# Reading a minibinder interface on Listeria innocua lin0497

One arginine on this target does two jobs: it pairs with a glutamate of the starting binder while a methionine and a phenylalanine lie against it. The site around it combines a largely nonpolar helical face, a polar flank and an exposed strand edge. The target is the UPF0291 protein lin0497 from Listeria innocua serovar 6a, possibly just one domain of it, and the binder is an 83-residue minibinder.

Target sequence: MKLLLKNINELAAKQKSEGLTAFEKERQAALRQEYLKKIRGTVQDNLHHVTIIDPLGDDVTPKKLKEIQAELRG

Starting binder: SLHIPYTPKKPGDDAATRKAAEPLLNEVRKSIKRNIEDPDEQNIIFNEMKKFTWSYFSEILKGGPPGTTYTIIIDPNFDDYSD

The predicted pose of the binder on its target:
């Protein structure tokens, strides 16, 4: 992760100061997708542990989400 | 943990879904700002995360009965990669 972020930030700085070649633009896009993959995974992990409560205090978490949570149990 | 109110006015209420996603998206934005230095890069990444997060919330909140206020309970855990 630390090297990934360093590379992302270096290419963005180069883009602002001198521009990027076509190869460097492709590399920038690939590095961006690697970072997005990691933070999308973090969002999914957070949402797989979500609980939905109605005004009466009852757990009404949708069946689909309960199925995902059961798979992640343990 | 975050206790987020969710008040759909109709089945598949995108506006209510997007409003419910805002607290998690704020945590995502904070994580991006900690790690990405360039503001334009921050915006590109956040816009992709906004689309992803809205789609996921829409999926998990799909089919909930409208007309009442639900509480969505989330314990956000975002890594800090500043080391």
């Amino acid at each position: 992760m630390k090297l990934l972020l360093k590379n992302i930030n270096e290419l963005a700085a180069k883009q602002k100061s001198e521009g990027l070649t076509a190869f460097e633009k492709e590399r920038q896009a690939a590095l961006r997708q690697e970072y997005l993959k990691k933070i999308r995974g973090t969002v999914q992990d957070n949402l797989h542990h979500v609980t939905i409560i109605d005004p009466l205090g009852d757990d009404v978490t949708p069946k689909k989400l309960k199925e995902i949570q059961a798979e992640l149990r343990g | 943990s975050l206790h987020i109110p969710y008040t759909p006015k109709k089945p598949g209420d995108d506006a209510a879904t997007r409003k419910a996603a805002e607290p998690l998206l704020n945590e995502v934005r904070k994580s991006i700002k900690r790690n990405i230095e360039d503001p334009d890069e921050q915006n590109i990444i956040f816009n992709e995360m906004k689309k992803f997060t809205w789609s996921y919330f829409s999926e998990i909140l799909k089919g909930g009965p409208p007309g009442t206020t639900y509480t969505i309970i989330i314990d956000p855990n975002f890594d800090d990669y500043s080391d």

All structures and effects of substitutions here are computed, not measured. Each step modifies the working design, meaning the best-ranked binder so far.

## The strand edge and the central helices

Step 1 is T69G, and the variant is predicted to engage the target about as strongly as the starting design. Binder T69, in strand 2, only grazes target D54 and P55, and glycine does much the same while also brushing I53. The threonine side chain seems to contribute little. The starting sequence remains the working design.

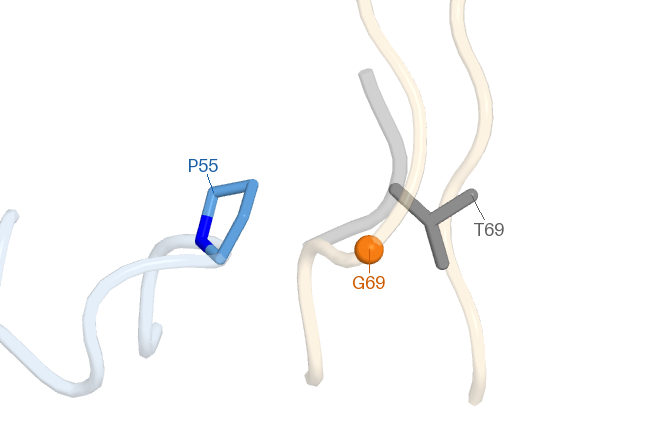
T69G beside target P55, with the old side chain in gray, the new residue in orange and the target in blue. Here and below, any dashes link polar atoms that lie close in one sampled model; the text goes by what most predictions agree on, which may be fewer bonds.

Step 2 combines I45F, E48I, M49W and I73N, and predicted affinity worsens. In binder helix 2, F45 keeps target R32 and Y35 and adds L36. Binder I48 still touches target L36 but cannot form the glutamate's salt bridge to R40. Binder M49 lies across target L36, I39, R40 and V43, whereas tryptophan sits over I39, T42 and V43.

In strand 2, binder N73 preserves the backbone hydrogen bond to target T51. A looser hold on target R40 is a plausible cause of the decline, but no substitution is isolated. The set is dropped.

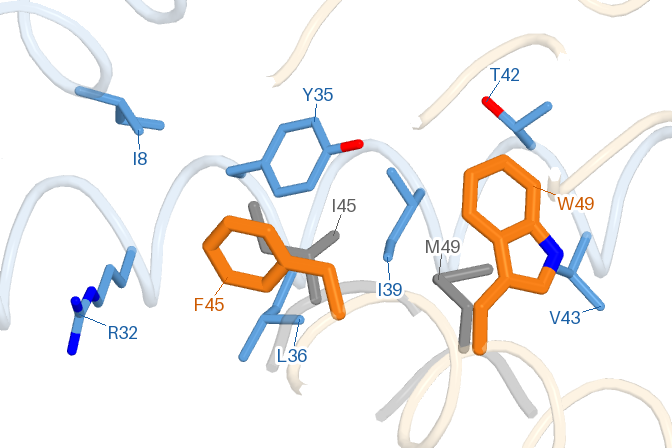
M49W and I45F with target residues including R32, Y35, L36, I39, T42 and V43.

Step 3 changes the binder by L24F, Y56L, I72L and D75P, and what follows is enhanced binding in the prediction. In helix 1, binder L24 rests only on target L47, while the broader phenylalanine ring also covers V43 and N46. In helix 2, binder L56 keeps target Q44 and L47 but gives up the tyrosine's packing and hydrogen bond with H48.

Binder L72 turns a glancing strand contact into packing against target I52. In the following loop, binder D75 hardly reaches target N46, whereas proline settles against H49. Better nonpolar fit may explain the gain, though the credit belongs to the group. All four substitutions are carried forward.

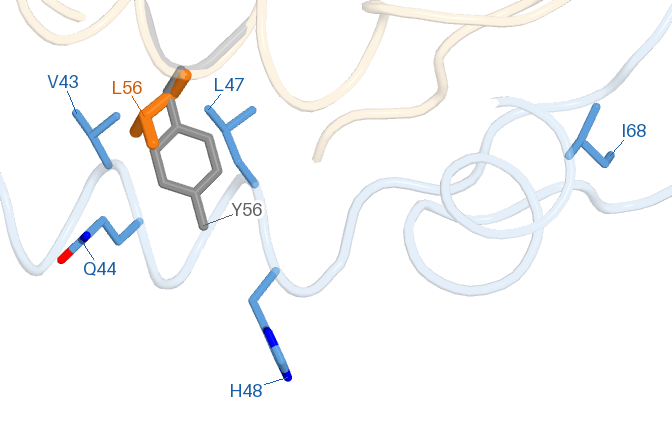
Y56L with target V43, Q44, L47, H48 and I68.

## The loops and the paired strands

Step 4 is E37N, and if I had to sum up its predicted effect in a word, it would be neutral. This binder residue lies in the loop between helices 1 and 2. Both versions touch target N9 and hydrogen-bond to it through the backbone, which suggests the charge is dispensable. The working design keeps E37.

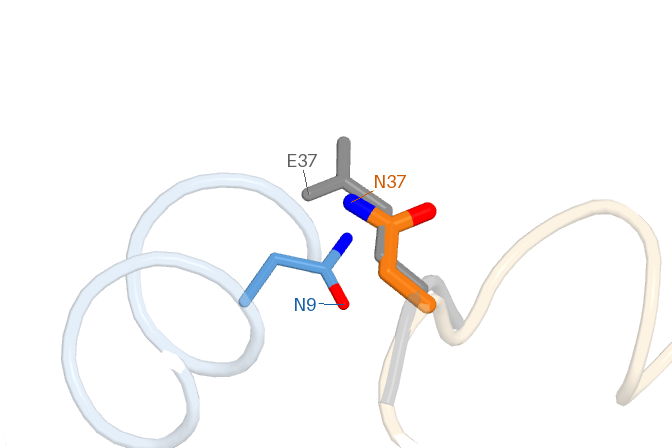
E37N next to target N9.

Step 5, I73L, probably binds about as well as the working design, going by the prediction. The backbone hydrogen bond from binder strand 2 to target T51 persists, and leucine adds packing against T51 and I53. Strand pairing uses main-chain atoms, which may be why extra side-chain contact brings no clear benefit. Binder I73 stays.

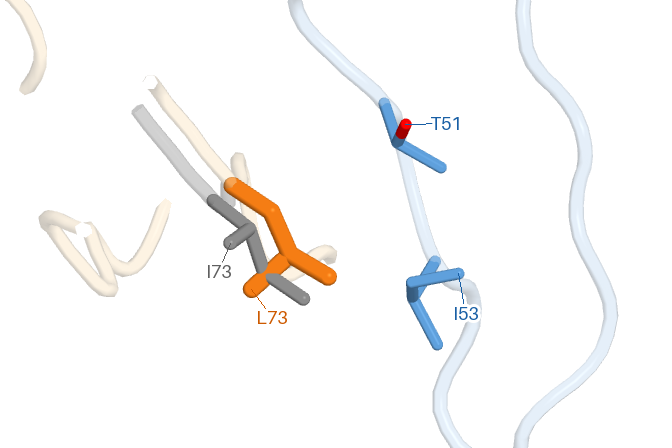
I73L alongside target T51 and I53.

Step 6 is G64L, which, set against the working design, is a stronger predicted binder. The glycine in this binder loop has no consistent target contact. Leucine reaches target I52, a strand residue already touched by binder Y70 and L72. The likely benefit is a larger hydrophobic cluster that shields more of that isoleucine from water. As a lone substitution, G64L earns the credit and joins the working design.

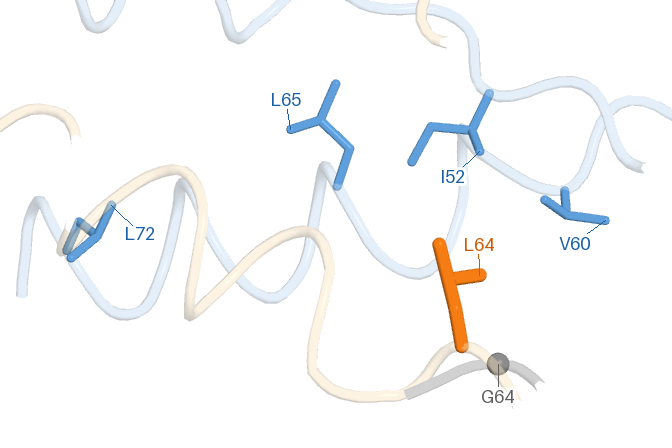
G64L with target I52, V60, L65 and L72.

## The nonpolar center

Step 7 brings M49T, F52E, L72Q and I74V, and the variant is predicted to engage the target far less strongly than the working design. Binder T49 retains only target I39 from the methionine's broad footprint. Binder E52 forms a salt bridge with target R40, replacing the phenylalanine's packing on R40 and V43.

On strand 2, binder Q72 leaves target I52 and hydrogen-bonds to N46. Binder V74 merely skims target N46, where isoleucine rests on L47 and V50. The whole binder also shifts on the target. I infer that the new polar contacts cannot make up for nonpolar surface lost from both helix and strand, although the individual costs are unknown. None is kept.

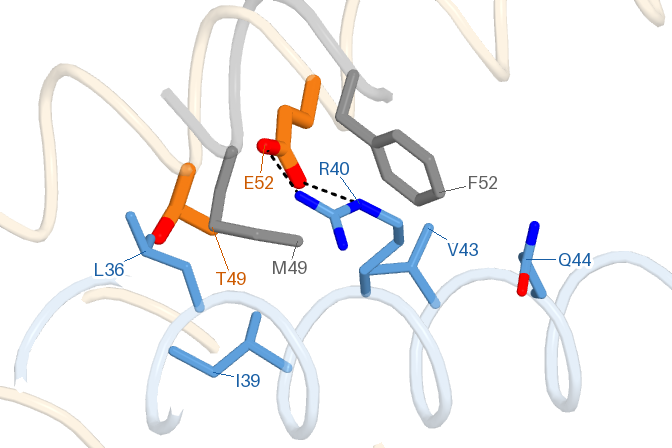
M49T and F52E facing target L36, I39, R40, V43 and Q44.

## The binder's tail and the polar flank

Step 8 is D83Q, and predicted affinity improves. The aspartate at the binder's C-terminus has no stable partner, and glutamine only brushes target K2. So faint a contact does not explain the gain, particularly since removing a negative charge near a lysine is not an obvious advantage. Q83 is carried forward.

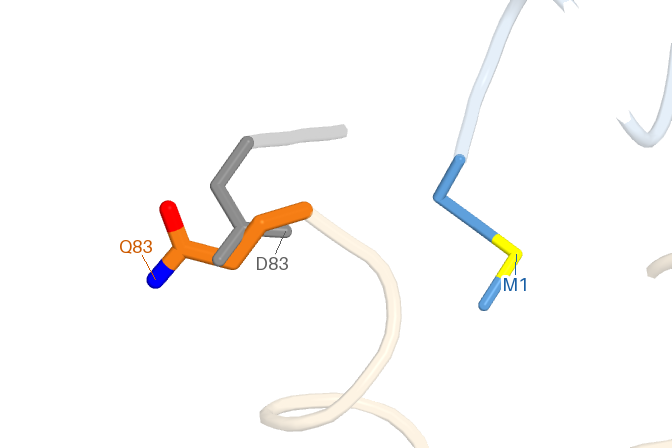
D83Q near target M1.

Step 9 changes the binder by E37D, with no net effect on predicted binding. Aspartate keeps the charge on a shorter side chain, along with the packing and backbone hydrogen bond to target N9. Together with E37N, this suggests that the loop's placement matters more than side-chain length or charge. E37 is retained.

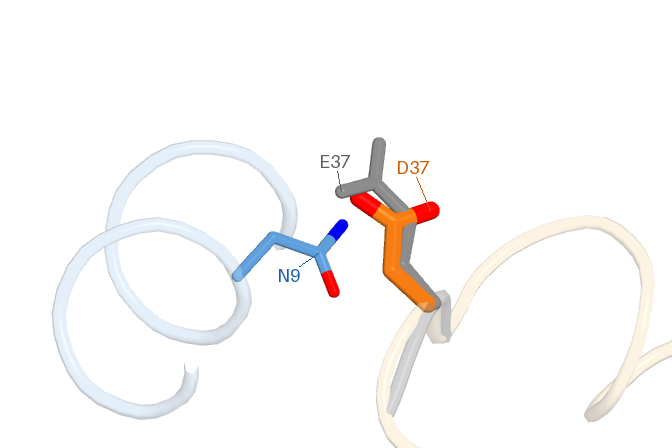
E37D next to target N9.

Step 10 is N77H, and in a word the prediction is neutral. Binder N77, in the tail, lightly touches target T42 and N46. With histidine there is a backbone hydrogen bond to target N46, but neighboring binder F78 loses its contact with V43. These small changes may offset each other, and N77 stays.

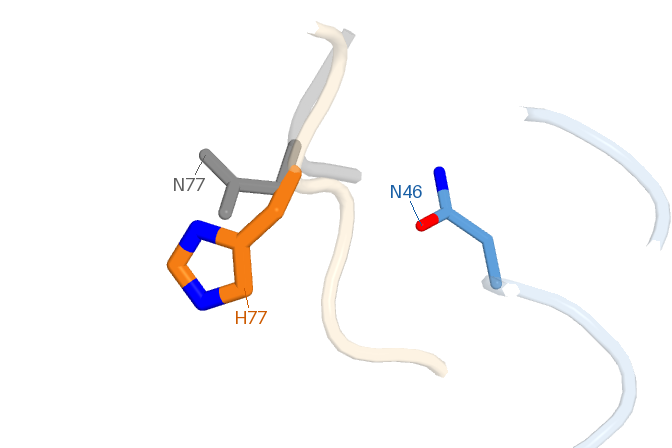
N77H beside target N46.

Step 11, Y81D, is expected to bind about equally well. The tyrosine in the binder's tail lies against target M1 and K38, while aspartate finds no lasting partner. Binder F78 also moves from target T42 and V43 to D45 and N46. The tail appears able to rearrange at little cost, and the working design is unchanged.

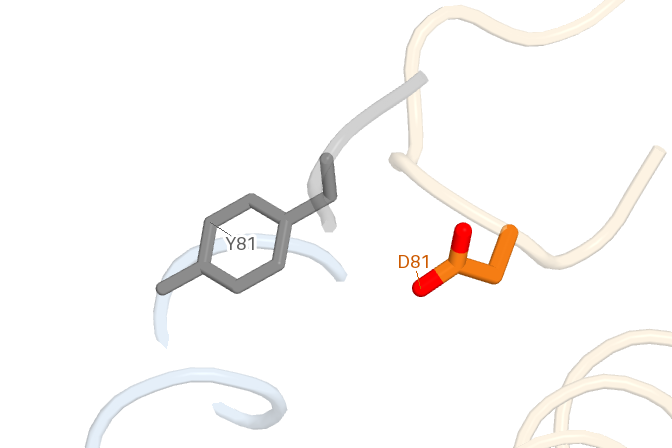
Y81D with the old binder overlaid on the new pose and no target residue near enough to draw.

Step 12 is Y81Q, an equivalent predicted binder when set against the working design. Glutamine exchanges the ring's packing on target M1 and K38 for a hydrogen bond to N46. Since aspartate does as well without a steady contact, neither interaction looks essential. Binder Y81 remains.

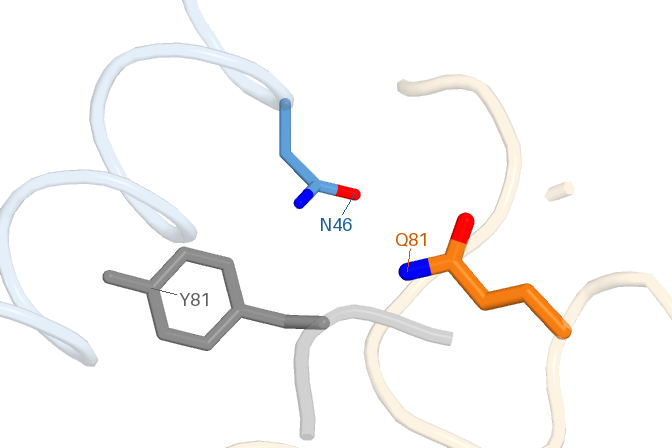
Y81Q near target N46, with the old binder overlaid on the new pose.

## Aromatic contacts on strand and helix

Step 13 is Y70M, which engages the target as strongly as the working design in the prediction. Binder Y70, in strand 2, covers target I52, D54 and V60. Methionine keeps I52 and D54 but loses V60, so a flexible nonpolar chain seems an adequate stand-in for the ring. It is not adopted.

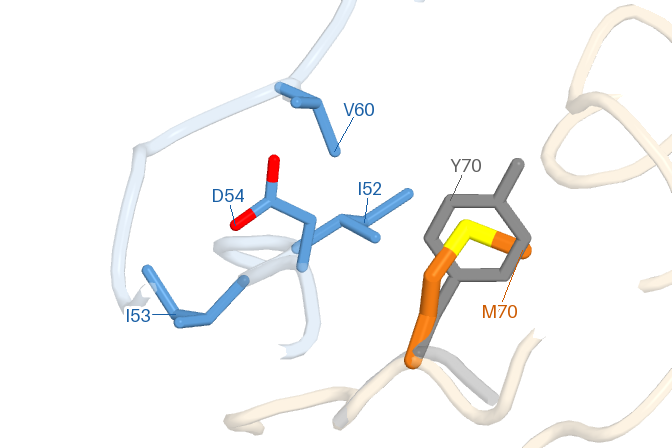
Y70M with target I52, I53, D54 and V60.

Step 14 is F24Y, and predicted affinity is maintained. The ring in binder helix 1 still lies on target V43 and N46. Tyrosine adds a hydrogen bond to N46 but loses the packing on target L47, which looks like an even trade of nonpolar for polar contact. F24 stays.

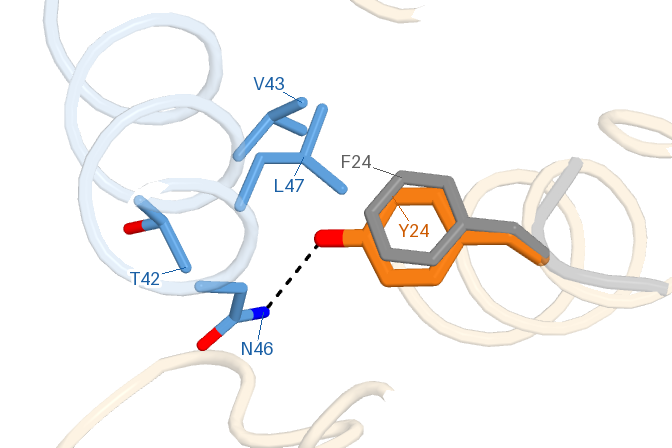
F24Y against target T42, V43, N46 and L47.

Step 15 changes the binder by P11E, F24Y, E37N and E48D, and a slight impairment of predicted binding follows. Binder loop position 11 has no regular target contact with either residue. Binder Y24 again trades target L47 for a hydrogen bond to N46, and binder N37 keeps its contacts with target N9. Binder D48 preserves both the packing on target L36 and the salt bridge to R40.

F24Y is neutral alone, as is E37N on an earlier working design. That leaves the shorter acid, the loss of proline's rigidity or the combination as suspects, and the contacts do not decide among them. The set is dropped.

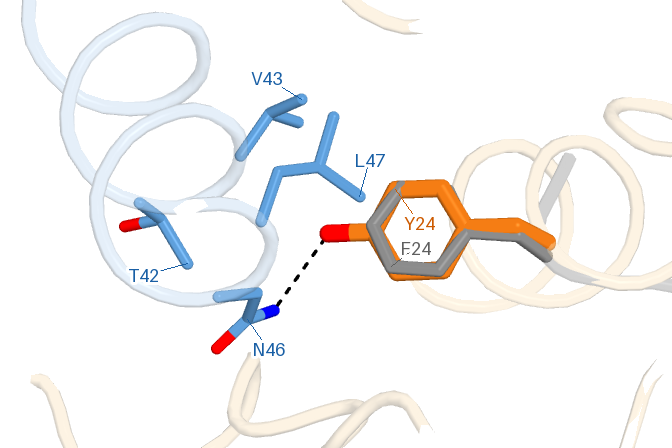
F24Y within the combined variant, with target T42, V43, N46 and L47.

## The target's N-terminal helix

Step 16 is N35F, and my one word for the computed result is neutral. Binder N35, at the end of helix 1, leans on target L5 and makes a backbone hydrogen bond to N9. Phenylalanine keeps both, and its larger nonpolar surface picks up no further partner. N35 is retained.

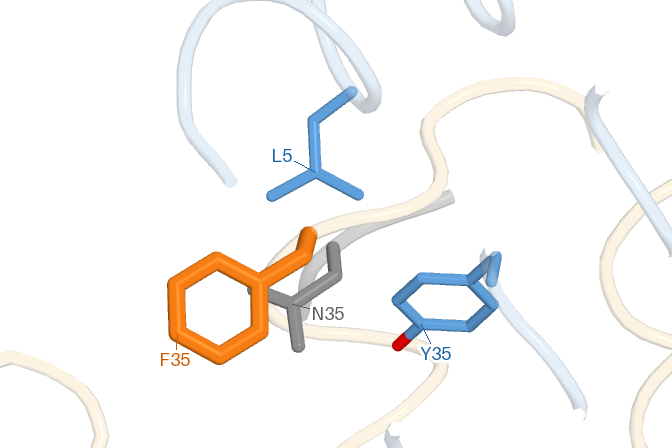
N35F with target L5 and Y35.

Step 17, N35S, probably binds about equally, according to the prediction. Serine also keeps the contact with target L5 and the backbone hydrogen bond to N9. With small, amide and aromatic side chains all ranking alike, this binder position seems to work mainly through its backbone. The working design is unchanged.

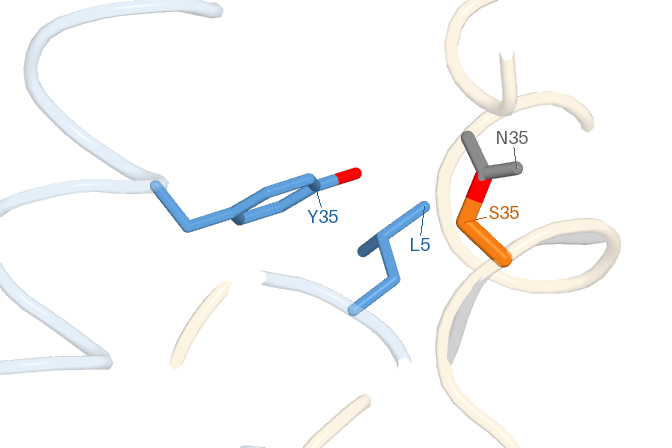
N35S with target L5 and Y35.

## The whole interface

The best design overall is the one from step 8, carrying L24F, Y56L, G64L, I72L, D75P and D83Q. It ranks far above the start in predicted binding, and its interface is modelled with confidence.

Final binder: SLHIPYTPKKPGDDAATRKAAEPFLNEVRKSIKRNIEDPDEQNIIFNEMKKFTWSLFSEILKGLPPGTTYTLIIPPNFDDYSQ

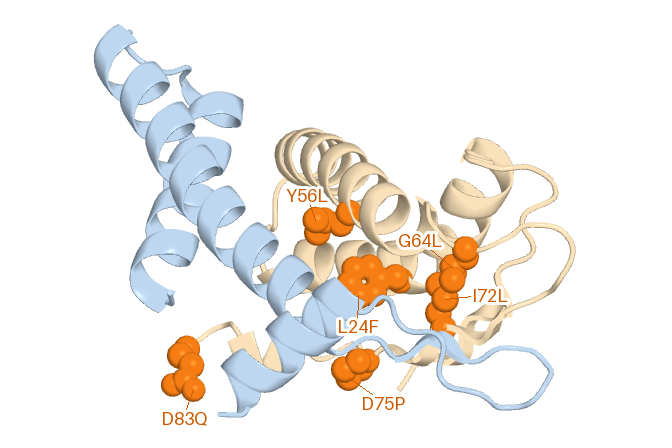
The final complex, with the target in pale blue, the binder in pale orange and side chains that differ from the start as orange spheres.

The predictions favor broad nonpolar coverage of the target's helical face from L36 to L47, supplied by binder F24, M49, F52, L56, F57 and I60. Beside it, binder T71 and I73 pair through their backbones with target I53 and T51. Binder L64, Y70 and L72 cluster on target I52, while binder I74 covers L47 and V50. Leucine at 64 has the clearest individual support among these, and methionine serves at 70, as does tyrosine at 24.

Around that center, the favored design places acids opposite the target's basic residues: binder D38 and D40 at K16, E41 at R32, and E48 at R40, although none is tested alone. Binder positions 35, 37, 69, 77 and 81 tolerate the single substitutions tried, and glutamine is preferred to aspartate at 83 for unclear reasons.

The predictions disfavor crowding helix 2 with larger aromatics while removing the acid that meets target R40, at least alongside I73N. Above all, they argue against making binder positions 49, 52, 72 and 74 smaller or more polar together, and favor keeping substantial hydrophobic side chains there.